Scientist: The target is phosphopantetheine adenylyltransferase from Actinomycetes, an enzyme of coenzyme A biosynthesis. Where does our antibody Fv sit on it?

Target sequence: MTLAVCPGSFDPLTLGHMDVIRRARAMFDEVIVAVGHNAKKTYLFSIEERVELARQALADIDAVRVEATTGLIAEFAQKQGAAAIVKGLRGGADYDAEQAMALLNRHLSGIETVFVMGDPALAHIASSFVKEIASYGGRIDDLVAPNVARALRKVNS

Starting design: VH: QVQLQQSGPRLVRPSQTLSLTCAISGDSINTEDAKWSWIRQSPSRGLEWLGRTLYLRRWRNYYAVSVKSRITVNPDTSRNQFTLQLNSVTPEDTALYYCARRRTYLGAYLAFDYWGQGTLVTVSS VL: QSALTQPASVSGSPGQSITISCTGTSSDVGKFYGMSWYQQHPDKAPKVLLYDTYDQASGVSSRFSGSKSGNTASLTISGLQAEDQADYHCSSKLDEYDIVFGGGTKLTVL

Structure prediction before any mutation:
Amino acid sequence: MTLAVCPGSFDPLTLGHMDVIRRARAMFDEVIVAVGHNAKKTYLFSIEERVELARQALADIDAVRVEATTGLIAEFAQKQGAAAIVKGLRGGADYDAEQAMALLNRHLSGIETVFVMGDPALAHIASSFVKEIASYGGRIDDLVAPNVARALRKVNS
Amino acid sequence: QVQLQQSGPRLVRPSQTLSLTCAISGDSINTEDAKWSWIRQSPSRGLEWLGRTLYLRRWRNYYAVSVKSRITVNPDTSRNQFTLQLNSVTPEDTALYYCARRRTYLGAYLAFDYWGQGTLVTVSS
Amino acid sequence: QSALTQPASVSGSPGQSITISCTGTSSDVGKFYGMSWYQQHPDKAPKVLLYDTYDQASGVSSRFSGSKSGNTASLTISGLQAEDQADYHCSSKLDEYDIVFGGGTKLTVL
């Protein structure tokens, strides 16, 4: 039985994130979506809201758990017995930063990071872009799951 | 357009294996956005989900805890159908058995959108 | 006993609105996952009415609507009609694997 950890802020979860998580489930028997907290970041949704939004959006994907984390993802993944951290990539600049983090996580716990290339139609969807569009009343139904779209419209009403 | 057609015996003796078949038309069993389930209905327990099979790079099976030790759900891609096998049945397994499809992809339903016609299976000696 | 509780029966007169509740037996069931609702006429298979708590399935009248408060989801049928007389079932995910159904509610149209 193999386990992957998919970390991120998910503020909020996007269709791009869901595509990466679905691809991780295709490669691994179970997935933990680890919703992280960084004290230096400002979030639109609380940690509890982000976990709830993700659980509802991912409900159609079997063997996916969503959990809040505070601290080093490498240590969380090791404690869970994960075989890998799985992340998506969007471009070259993202790769440089992600490579550095992947190597640090290997140093900390020995865990490897697997990068997946998402669907090109979904890979460009960033949470910050979605939040910006929603703040102007723009259409977001093709960027996030229905429950997330409802939450974004409520926050901006 | 999607139709689920059930077949199988209606009487099973205690301790034997209950076997049912669900044939699919209008969809492919190995489509990644569909999950194929067995659900039963009895007066005492109402609707009860038993298990499912789905194709995600390979075949995956998930079973309800209450029957996990006795159940097998088998896909058959060549016949575009899936089967239920429930071992060591008792009279408490007497129920109306349904097969059903659940959508698993974006913009679709998170619900059982197509159901078979139902097969009443009686377990008695 | 199911992790989702529904009233055994409800009744209403033609033209009225009625509401059927579905409550998780713990604070977590029904709170974190969307609710689906099914209509079942005698001797027929269930037919999906609502998915993801709020959304009508294809071909389902807007007379059927959903709502949620905490771990309780509700199905409301407005403009009650004779053909609405049926059994109604709610369903949700119990956890990352299992699906659970409520015990069902018999609706009588008077």
């Amino acid at each position: 039985m193999t386990l992957a950890v998919c970390p991120g802020s998910f503020d909020p979860l996007t269709l791009g994130h869901m595509d990466v998580i679905r691809r991780a489930r295709a490669m691994f028997d179970e997935v933990i979506v680890a919703v992280g907290h960084n004290a230096k970041k400002t979030y639109l949704f609380s940690i509890e809201e982000r976990v709830e939004l993700a659980r509802q959006a991912l409900a159609d994907i079997d063997a996916v758990r969503v959990e809040a984390t505070t601290g080093l993802i490498a240590e969380f993944a090791q404690k869970q017995g994960a075989a890998a951290i799985v992340k998506g990539l969007r471009g070259g600049a993202d790769y440089d930063a992600e490579q550095a983090m992947a190597l640090l996580n290997r140093h900390l716990s020995g865990i490897e990071t697997v990068f997946v290339m998402g669907d090109p139609a979904l890979a460009h969807i960033a949470s910050s872009f979605v939040k910006e569009i929603a703040s102007y009343g723009g259409r977001i139904d093709d960027l996030v799951a229905p429950n997330v779209a409802r939450a974004l419209r409520k926050v901006n009403s | 357009q999607v139709q689920l057609q059930q077949s199988g015996p209606r009487l099973v003796r205690p301790s034997q294996t209950l076997s049912l078949t669900c044939a699919i038309s209008g969809d492919s069993i190995n489509t990644e956005d569909a999950k194929w389930s067995w659900i039963r209905q009895s007066p005492s327990r109402g609707l009860e989900w038993l298990g499912r099979t789905l194709y995600l790079r390979r075949w995956r099976n998930y079973y309800a805890v209450s029957v996990k030790s006795r159940i097998t759900v088998n896909p058959d891609t060549s016949r575009n159908q899936f089967t239920l096998q429930l071992n060591s049945v008792t009279p408490e397994d007497t129920a109306l058995y349904y097969c059903a499809r659940r959508r698993t992809y974006l913009g679709a339903y998170l619900a059982f959108d197509y159901w078979g016609q139902g097969t009443l299976v009686t377990v008695s000696s | 006993q199911s992790a989702l509780t529904q009233p055994a029966s409800v009744s209403g007169s033609p033209g009225q609105s009625i509401t059927i509740s579905c409550t998780g037996t713990s604070s977590d069931v029904g709170k974190f996952y969307g609710m689906s609702w099914y209509q079942q006429h005698p001797d027929k298979a269930p037919k999906v009415l609502l998915y993801d708590t709020y959304d009508q399935a294809s071909g389902v009248s807007s007379r059927f609507s959903g709502s949620k408060s905490g771990n309780t989801a509700s199905l409301t049928i407005s403009g009650l009609q004779a053909e609405d007389q049926a059994d109604y079932h709610c369903s949700s995910k119990l956890d990352e694997y299992d699906i659970v159904f409520g015990g069902g509610t018999k609706l009588t149209v008077l």

Colleague: It covers several helices and a loop, including basic Arg22, Arg25 and Arg150 and acidic Asp60 and Asp62. Every structure and effect here is a computed prediction, not a measurement. Numbering is sequential along each chain; antibody residues carry VH or VL, and the rest are the target's.

Scientist: The first variant combines VH R52K and L56V with VL K31L and E96W. What do the original residues touch, and what happens?

Colleague: VH Arg52 forms a salt bridge with Asp62, and VH Leu56 rests against Arg25 and Ala26. VL Lys31 and VL Glu96 use their backbones to hydrogen-bond to Gln56 and Ala63, respectively. Predicted affinity falls sharply against the starting design, our baseline. No reliable pose emerges, so contacts cannot explain why.

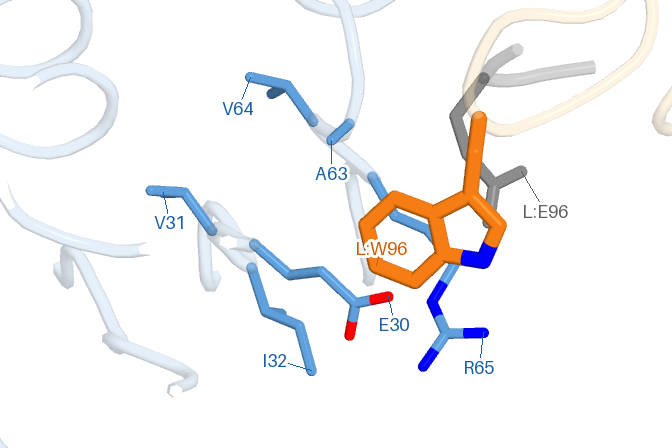
VL E96W near Ala63 and Arg65, with the old side chain gray, the new one orange and target residues blue. The close-ups each come from a single predicted structure, whose polar contacts are dashed; the description keeps to bonds found in a majority of the models.

Scientist: What about VH L56Y with VL K31Y, K93F and Y97K?

Colleague: Besides the two revisited positions, VL Lys93 hydrogen-bonds to the Ala59 backbone, while VL Tyr97 bonds to Glu30 and touches Ala63. This variant is predicted to bind far worse, and its placement is uncertain. The added aromatic rings may crowd the interface.

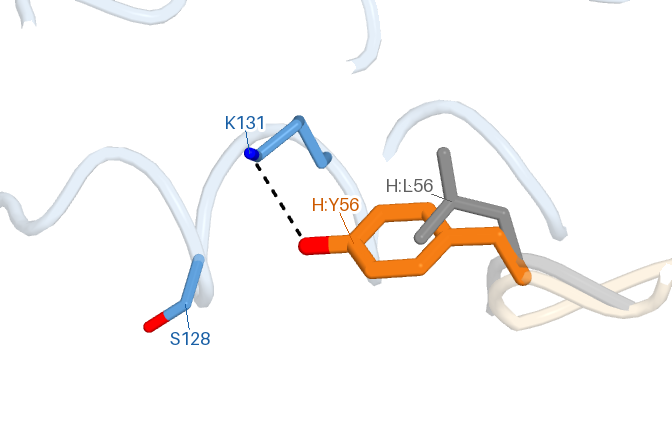
VH L56Y with Ser128 and Lys131, the old binder overlaid on the new pose.

Scientist: And VH K35H and R102I with VL Y54E and K93R?

Colleague: VH Lys35 and VH Arg102 both pair with Asp62, VL Tyr54 lies against Arg150, and VL Lys93 contacts Ala59. The predicted loss is large. There is no dependable structure, but removing positive charge beside the acidic loop is a plausible cause.

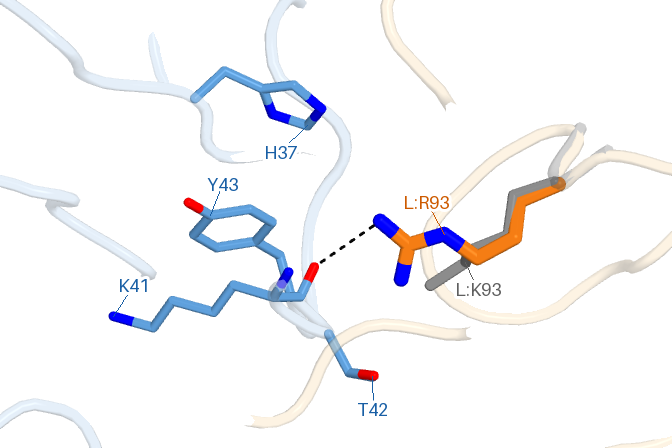
VL K93R with His37, Lys41 and Tyr43, the old binder overlaid on the new pose.

Scientist: How do VH D33F and T104S fare?

Colleague: VH Asp33 has no consistent target contact, and VH Thr104 only grazes Asp60. Predicted binding is greatly reduced. The antibody has no clear placement, and those sparse original contacts don't account for the result.

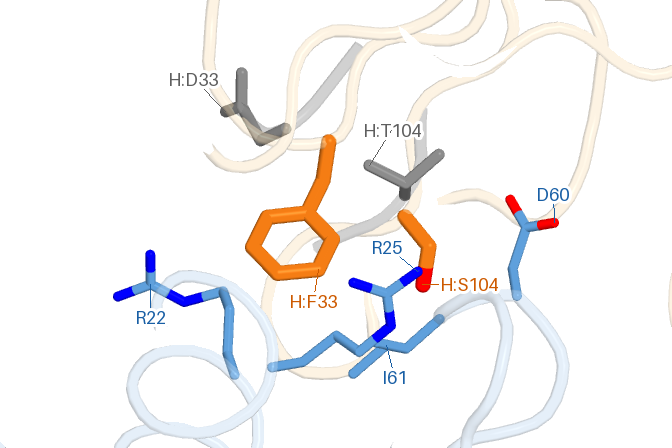
VH D33F and T104S with Arg22, Arg25 and Asp60, the old binder overlaid on the new pose.

Scientist: What follows from VH K35E and L106N?

Colleague: VH Lys35 bonds to the Asp60 backbone as well as pairing with Asp62; VH Leu106 brushes Leu15 and Met18. Predicted affinity is much lower, with no trustworthy pose. A glutamate facing the aspartates would probably be repelled, though its effect isn't isolated.

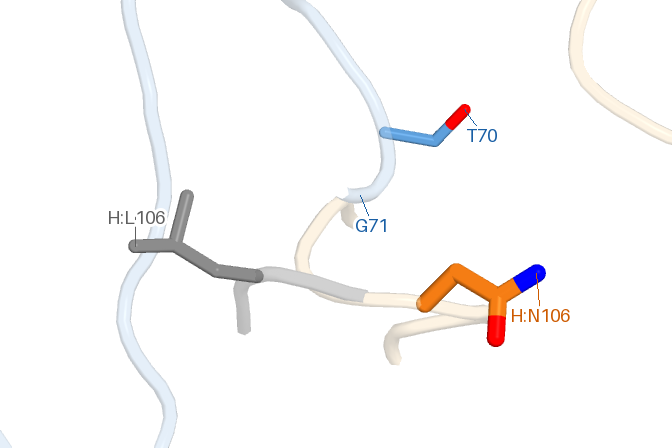
VH L106N with Thr70 and Gly71, the old binder overlaid on the new pose.

Scientist: Suppose VH L106F comes with VL Y54R, D55E and K93L?

Colleague: VH Leu106 makes that light contact, VL Tyr54 and VL Asp55 engage Arg150, and VL Lys93 holds Ala59. This gives a large predicted loss and an unresolved pose. Placing an arginine opposite Arg150 may contribute.

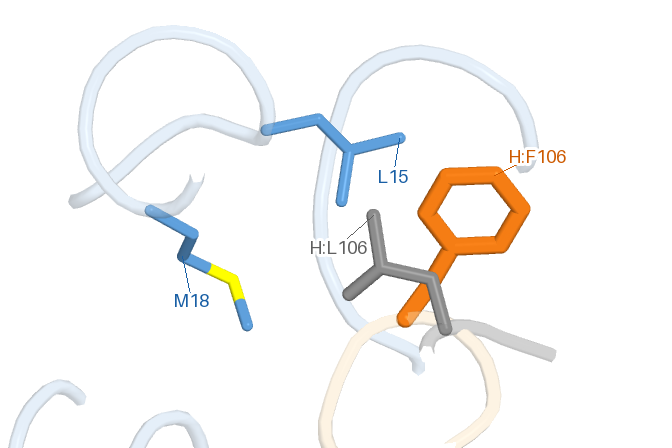
VH L106F with Leu15 and Met18.

Scientist: And VH L54I and Y105F with VL D55G and E96P?

Colleague: VH Leu54 skims Asp62, and VH Tyr105 skims Arg22. VL Asp55 pairs with Arg150, and VL Glu96 bonds backbone to backbone with Ala63. Predicted affinity falls steeply, leaving the geometry uncertain. Glycine cannot form the salt bridge, and proline restricts the backbone and lacks an amide hydrogen; either could matter.

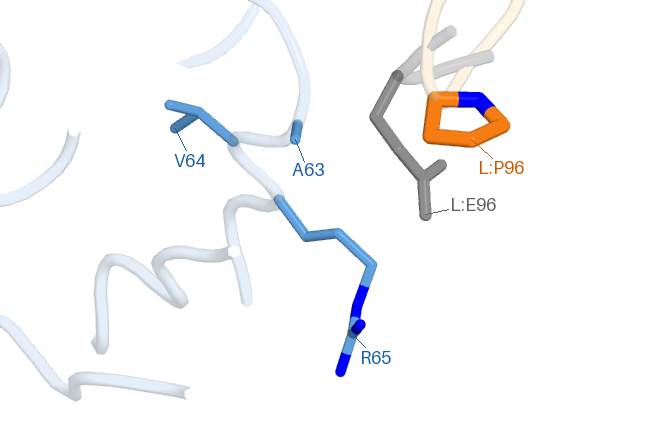
VL E96P with Ala63, Val64 and Arg65.

Scientist: What do VH L54Y and R102L do?

Colleague: Both positions face Asp62, VH Leu54 marginally and VH Arg102 through a salt bridge. The variant is predicted to bind worse, so the start remains the baseline. VH Tyr54 hydrogen-bonds to Asp62 and VL Lys93 gains a salt bridge there, but VH Leu102 makes no lasting contact. The new interactions apparently don't make up for the arginine.

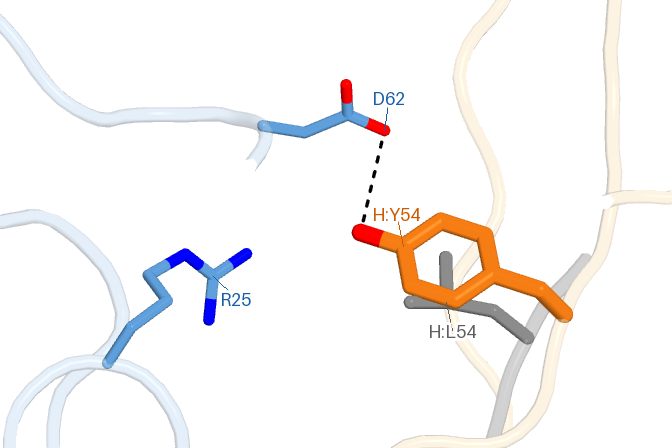
VH L54Y with Arg25 and Asp62.

Scientist: How about VH R57G with VL G34A?

Colleague: VH Arg57 leans on Ala26, while VL Gly34 has no stable contact. Predicted binding is improved, and this becomes the baseline. VH Gly57 hardly reaches Ala26, and the VL Ala34 backbone bonds to Gln56 as the VL Lys31 backbone switches to Arg55. VH Arg60 gains contacts with Arg25, although VH Lys35 loses its Asp62 bridge. Less positive charge near Arg25, or a firmer VL loop, might explain the gain.

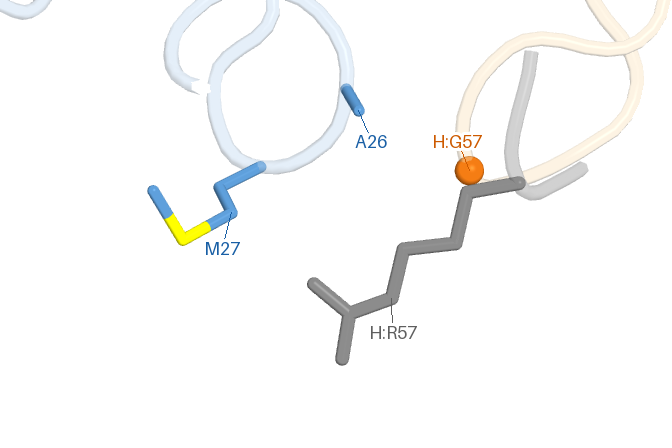
VH R57G with Ala26 and Met27.

Scientist: From there, what about VH G57L and VL E96P?

Colleague: VH Gly57 just grazes Ala26, and VL Glu96 is the starting design's partner for Ala63. Predicted affinity is far lower, and no convincing pose appears. Both variants containing this proline fare badly, which suggests a backbone problem without proving it.

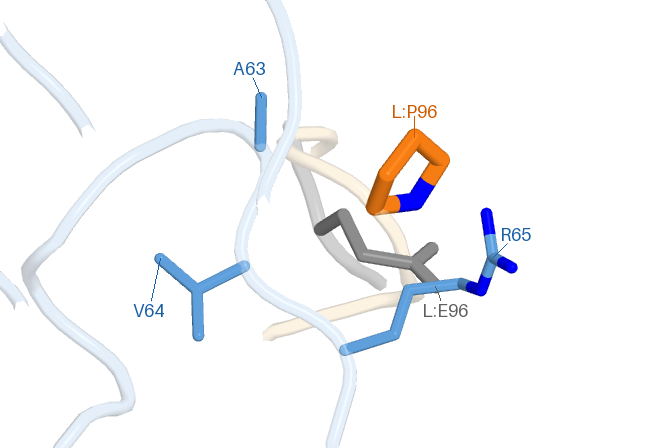
VL E96P with Ala63, Val64 and Arg65.

Scientist: And VH L56D with VL Y33R?

Colleague: VH Leu56 sits against Arg25 and Ala26. In this baseline, VL Tyr33 hydrogen-bonds to Arg55 and lies against it and Ala59. Predicted binding is severely reduced, with no settled pose. Both substitutions put charges at packing positions, and the arginine may repel Arg55.

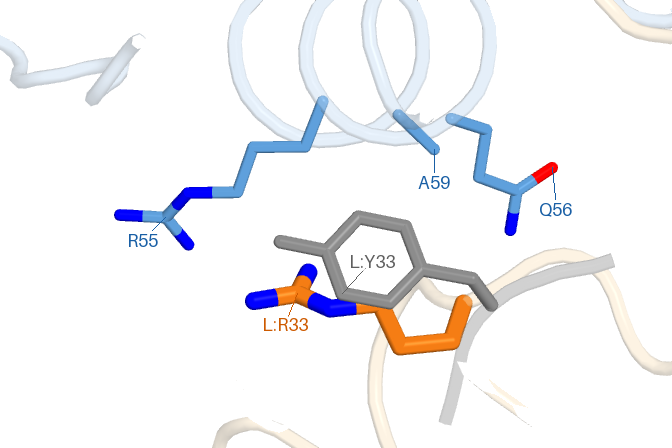
VL Y33R with Arg55, Gln56 and Ala59.

Scientist: What happens with VH D33F, Y55L, T104S and L106Y?

Colleague: In the baseline, VH Asp33 now pairs with Arg22, and VH Thr104 hydrogen-bonds to Asp60. VH Tyr55 has no regular partner, and VH Leu106 scarcely reaches Leu15. Predicted affinity rises, and all four substitutions join the baseline.

VH Tyr106 nestles against Leu15, Met18, Asp19 and Leu122 and hydrogen-bonds to Asp19. VH Phe33 lies against Arg22, which now pairs with VH Glu32. VH Ser104 keeps the Asp60 bond, while VH Leu55 finds no steady partner. Tyrosine plausibly suits a hydrophobic patch with an acidic edge, but cannot take sole credit. VH D33F and T104S gave a predicted loss on the starting design, so context seems to matter.

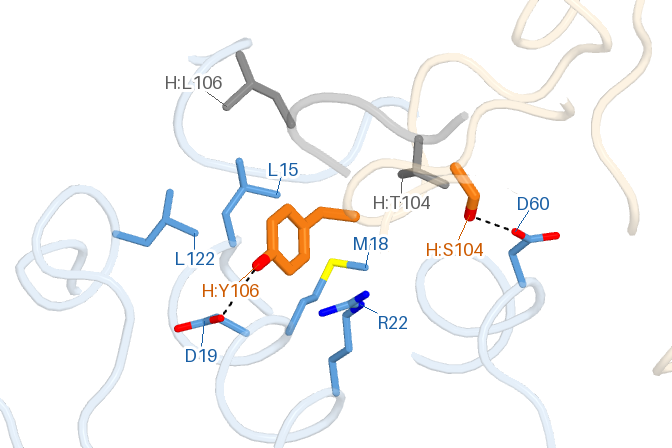
VH L106Y and T104S with Leu15, Met18, Asp19, Asp60 and Leu122, the old binder overlaid on the new pose.

Scientist: What about VH L54F with VL Y33W, D52K and Y97F?

Colleague: VH Leu54 brushes Asp62, and VL Asp52 brushes Pro146 and Arg150. VL Tyr33 rests on Ala59, and VL Tyr97 on Asp62. The variant is predicted to bind much worse. VL Trp33 touches Gln56 instead of Ala59, VL Phe32 loses Gln56, and VL Lys52 has no firm contact. Both new phenylalanines stay near Asp62. Tryptophan's bulk, or lysine's charge near Arg150, may be responsible.

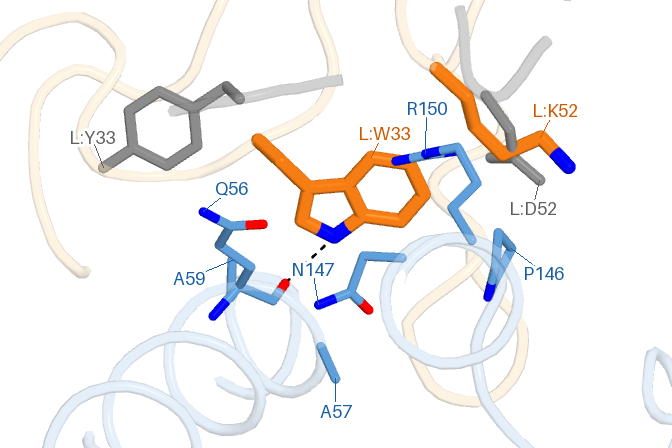
VL Y33W and D52K with Gln56, Ala59, Pro146 and Arg150.

Scientist: And VH L56W and R102Y with VL F32Y and E96V?

Colleague: VH Leu56 contacts Arg22, Arg25 and Ala26, and VH Arg102 now pairs with Asp60. VL Phe32 covers Glu52, Arg55 and Gln56, and VL Glu96 bonds to the Ala63 backbone. A large predicted loss follows. VH Trp56 adds contacts, but VH Tyr102 disengages, VL Tyr32 loses Gln56, and VL Val96 touches Ala63 without the hydrogen bond. The bridges from VH Glu32 to Arg22 and VH Lys35 to Asp60 also vanish. Lost polar interactions probably outweigh the extra packing.

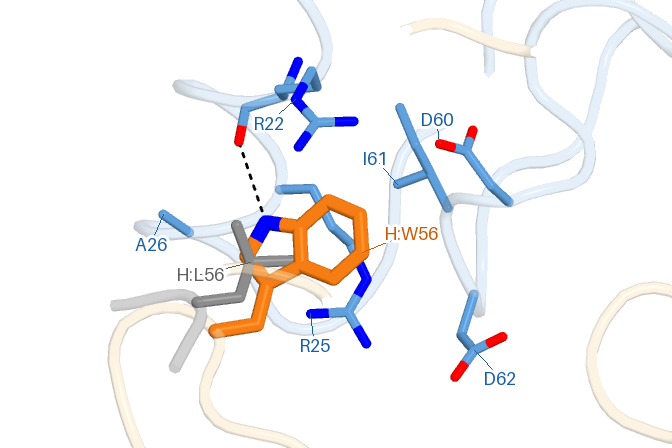
VH L56W with Arg22, Arg25, Ala26 and Ile61.

Scientist: Which design comes out best overall?

Colleague: The one carrying VH D33F, Y55L, R57G, T104S and L106Y with VL G34A. It is predicted to bind far better than the start, with a confidently modelled interface.

Final design: VH: QVQLQQSGPRLVRPSQTLSLTCAISGDSINTEFAKWSWIRQSPSRGLEWLGRTLLLGRWRNYYAVSVKSRITVNPDTSRNQFTLQLNSVTPEDTALYYCARRRSYYGAYLAFDYWGQGTLVTVSS VL: QSALTQPASVSGSPGQSITISCTGTSSDVGKFYAMSWYQQHPDKAPKVLLYDTYDQASGVSSRFSGSKSGNTASLTISGLQAEDQADYHCSSKLDEYDIVFGGGTKLTVL

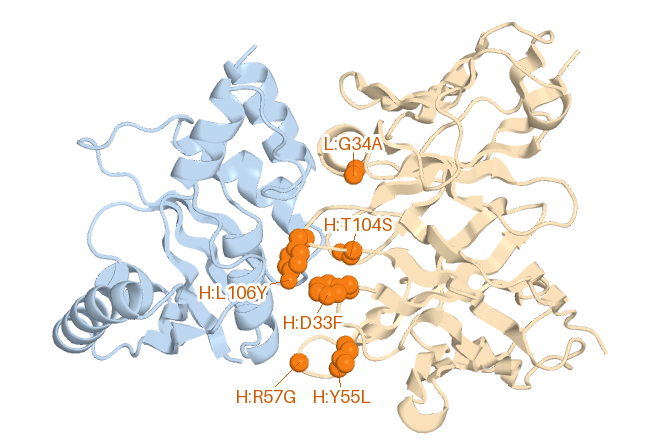
The whole final complex, with the target pale blue, the binder pale orange and side chains that differ from the start as orange spheres.

Scientist: So what does this target want from a binder?

Colleague: The predictions favor positive side chains facing Asp60 and Asp62, supplied by VH Lys35, VH Arg52 and VH Arg102, with a small hydrogen-bonding partner in VH Ser104. Along the helices they favor packing: VH Tyr106 around Leu15 and Asp19, VH Phe33 beside acidic VH Glu32 at Arg22, VH Leu56 at Arg25 and Ala26, and aromatic VL Phe32, VL Tyr33 and VL Tyr54 at Arg55, Ala59 and Arg150.

They disfavor stripping positive charge from around the acidic loop, adding it near Arg55 or Arg150, and disturbing the bond from VL Glu96 to Ala63. Because the substitutions always come in groups, each of these preferences remains an inference.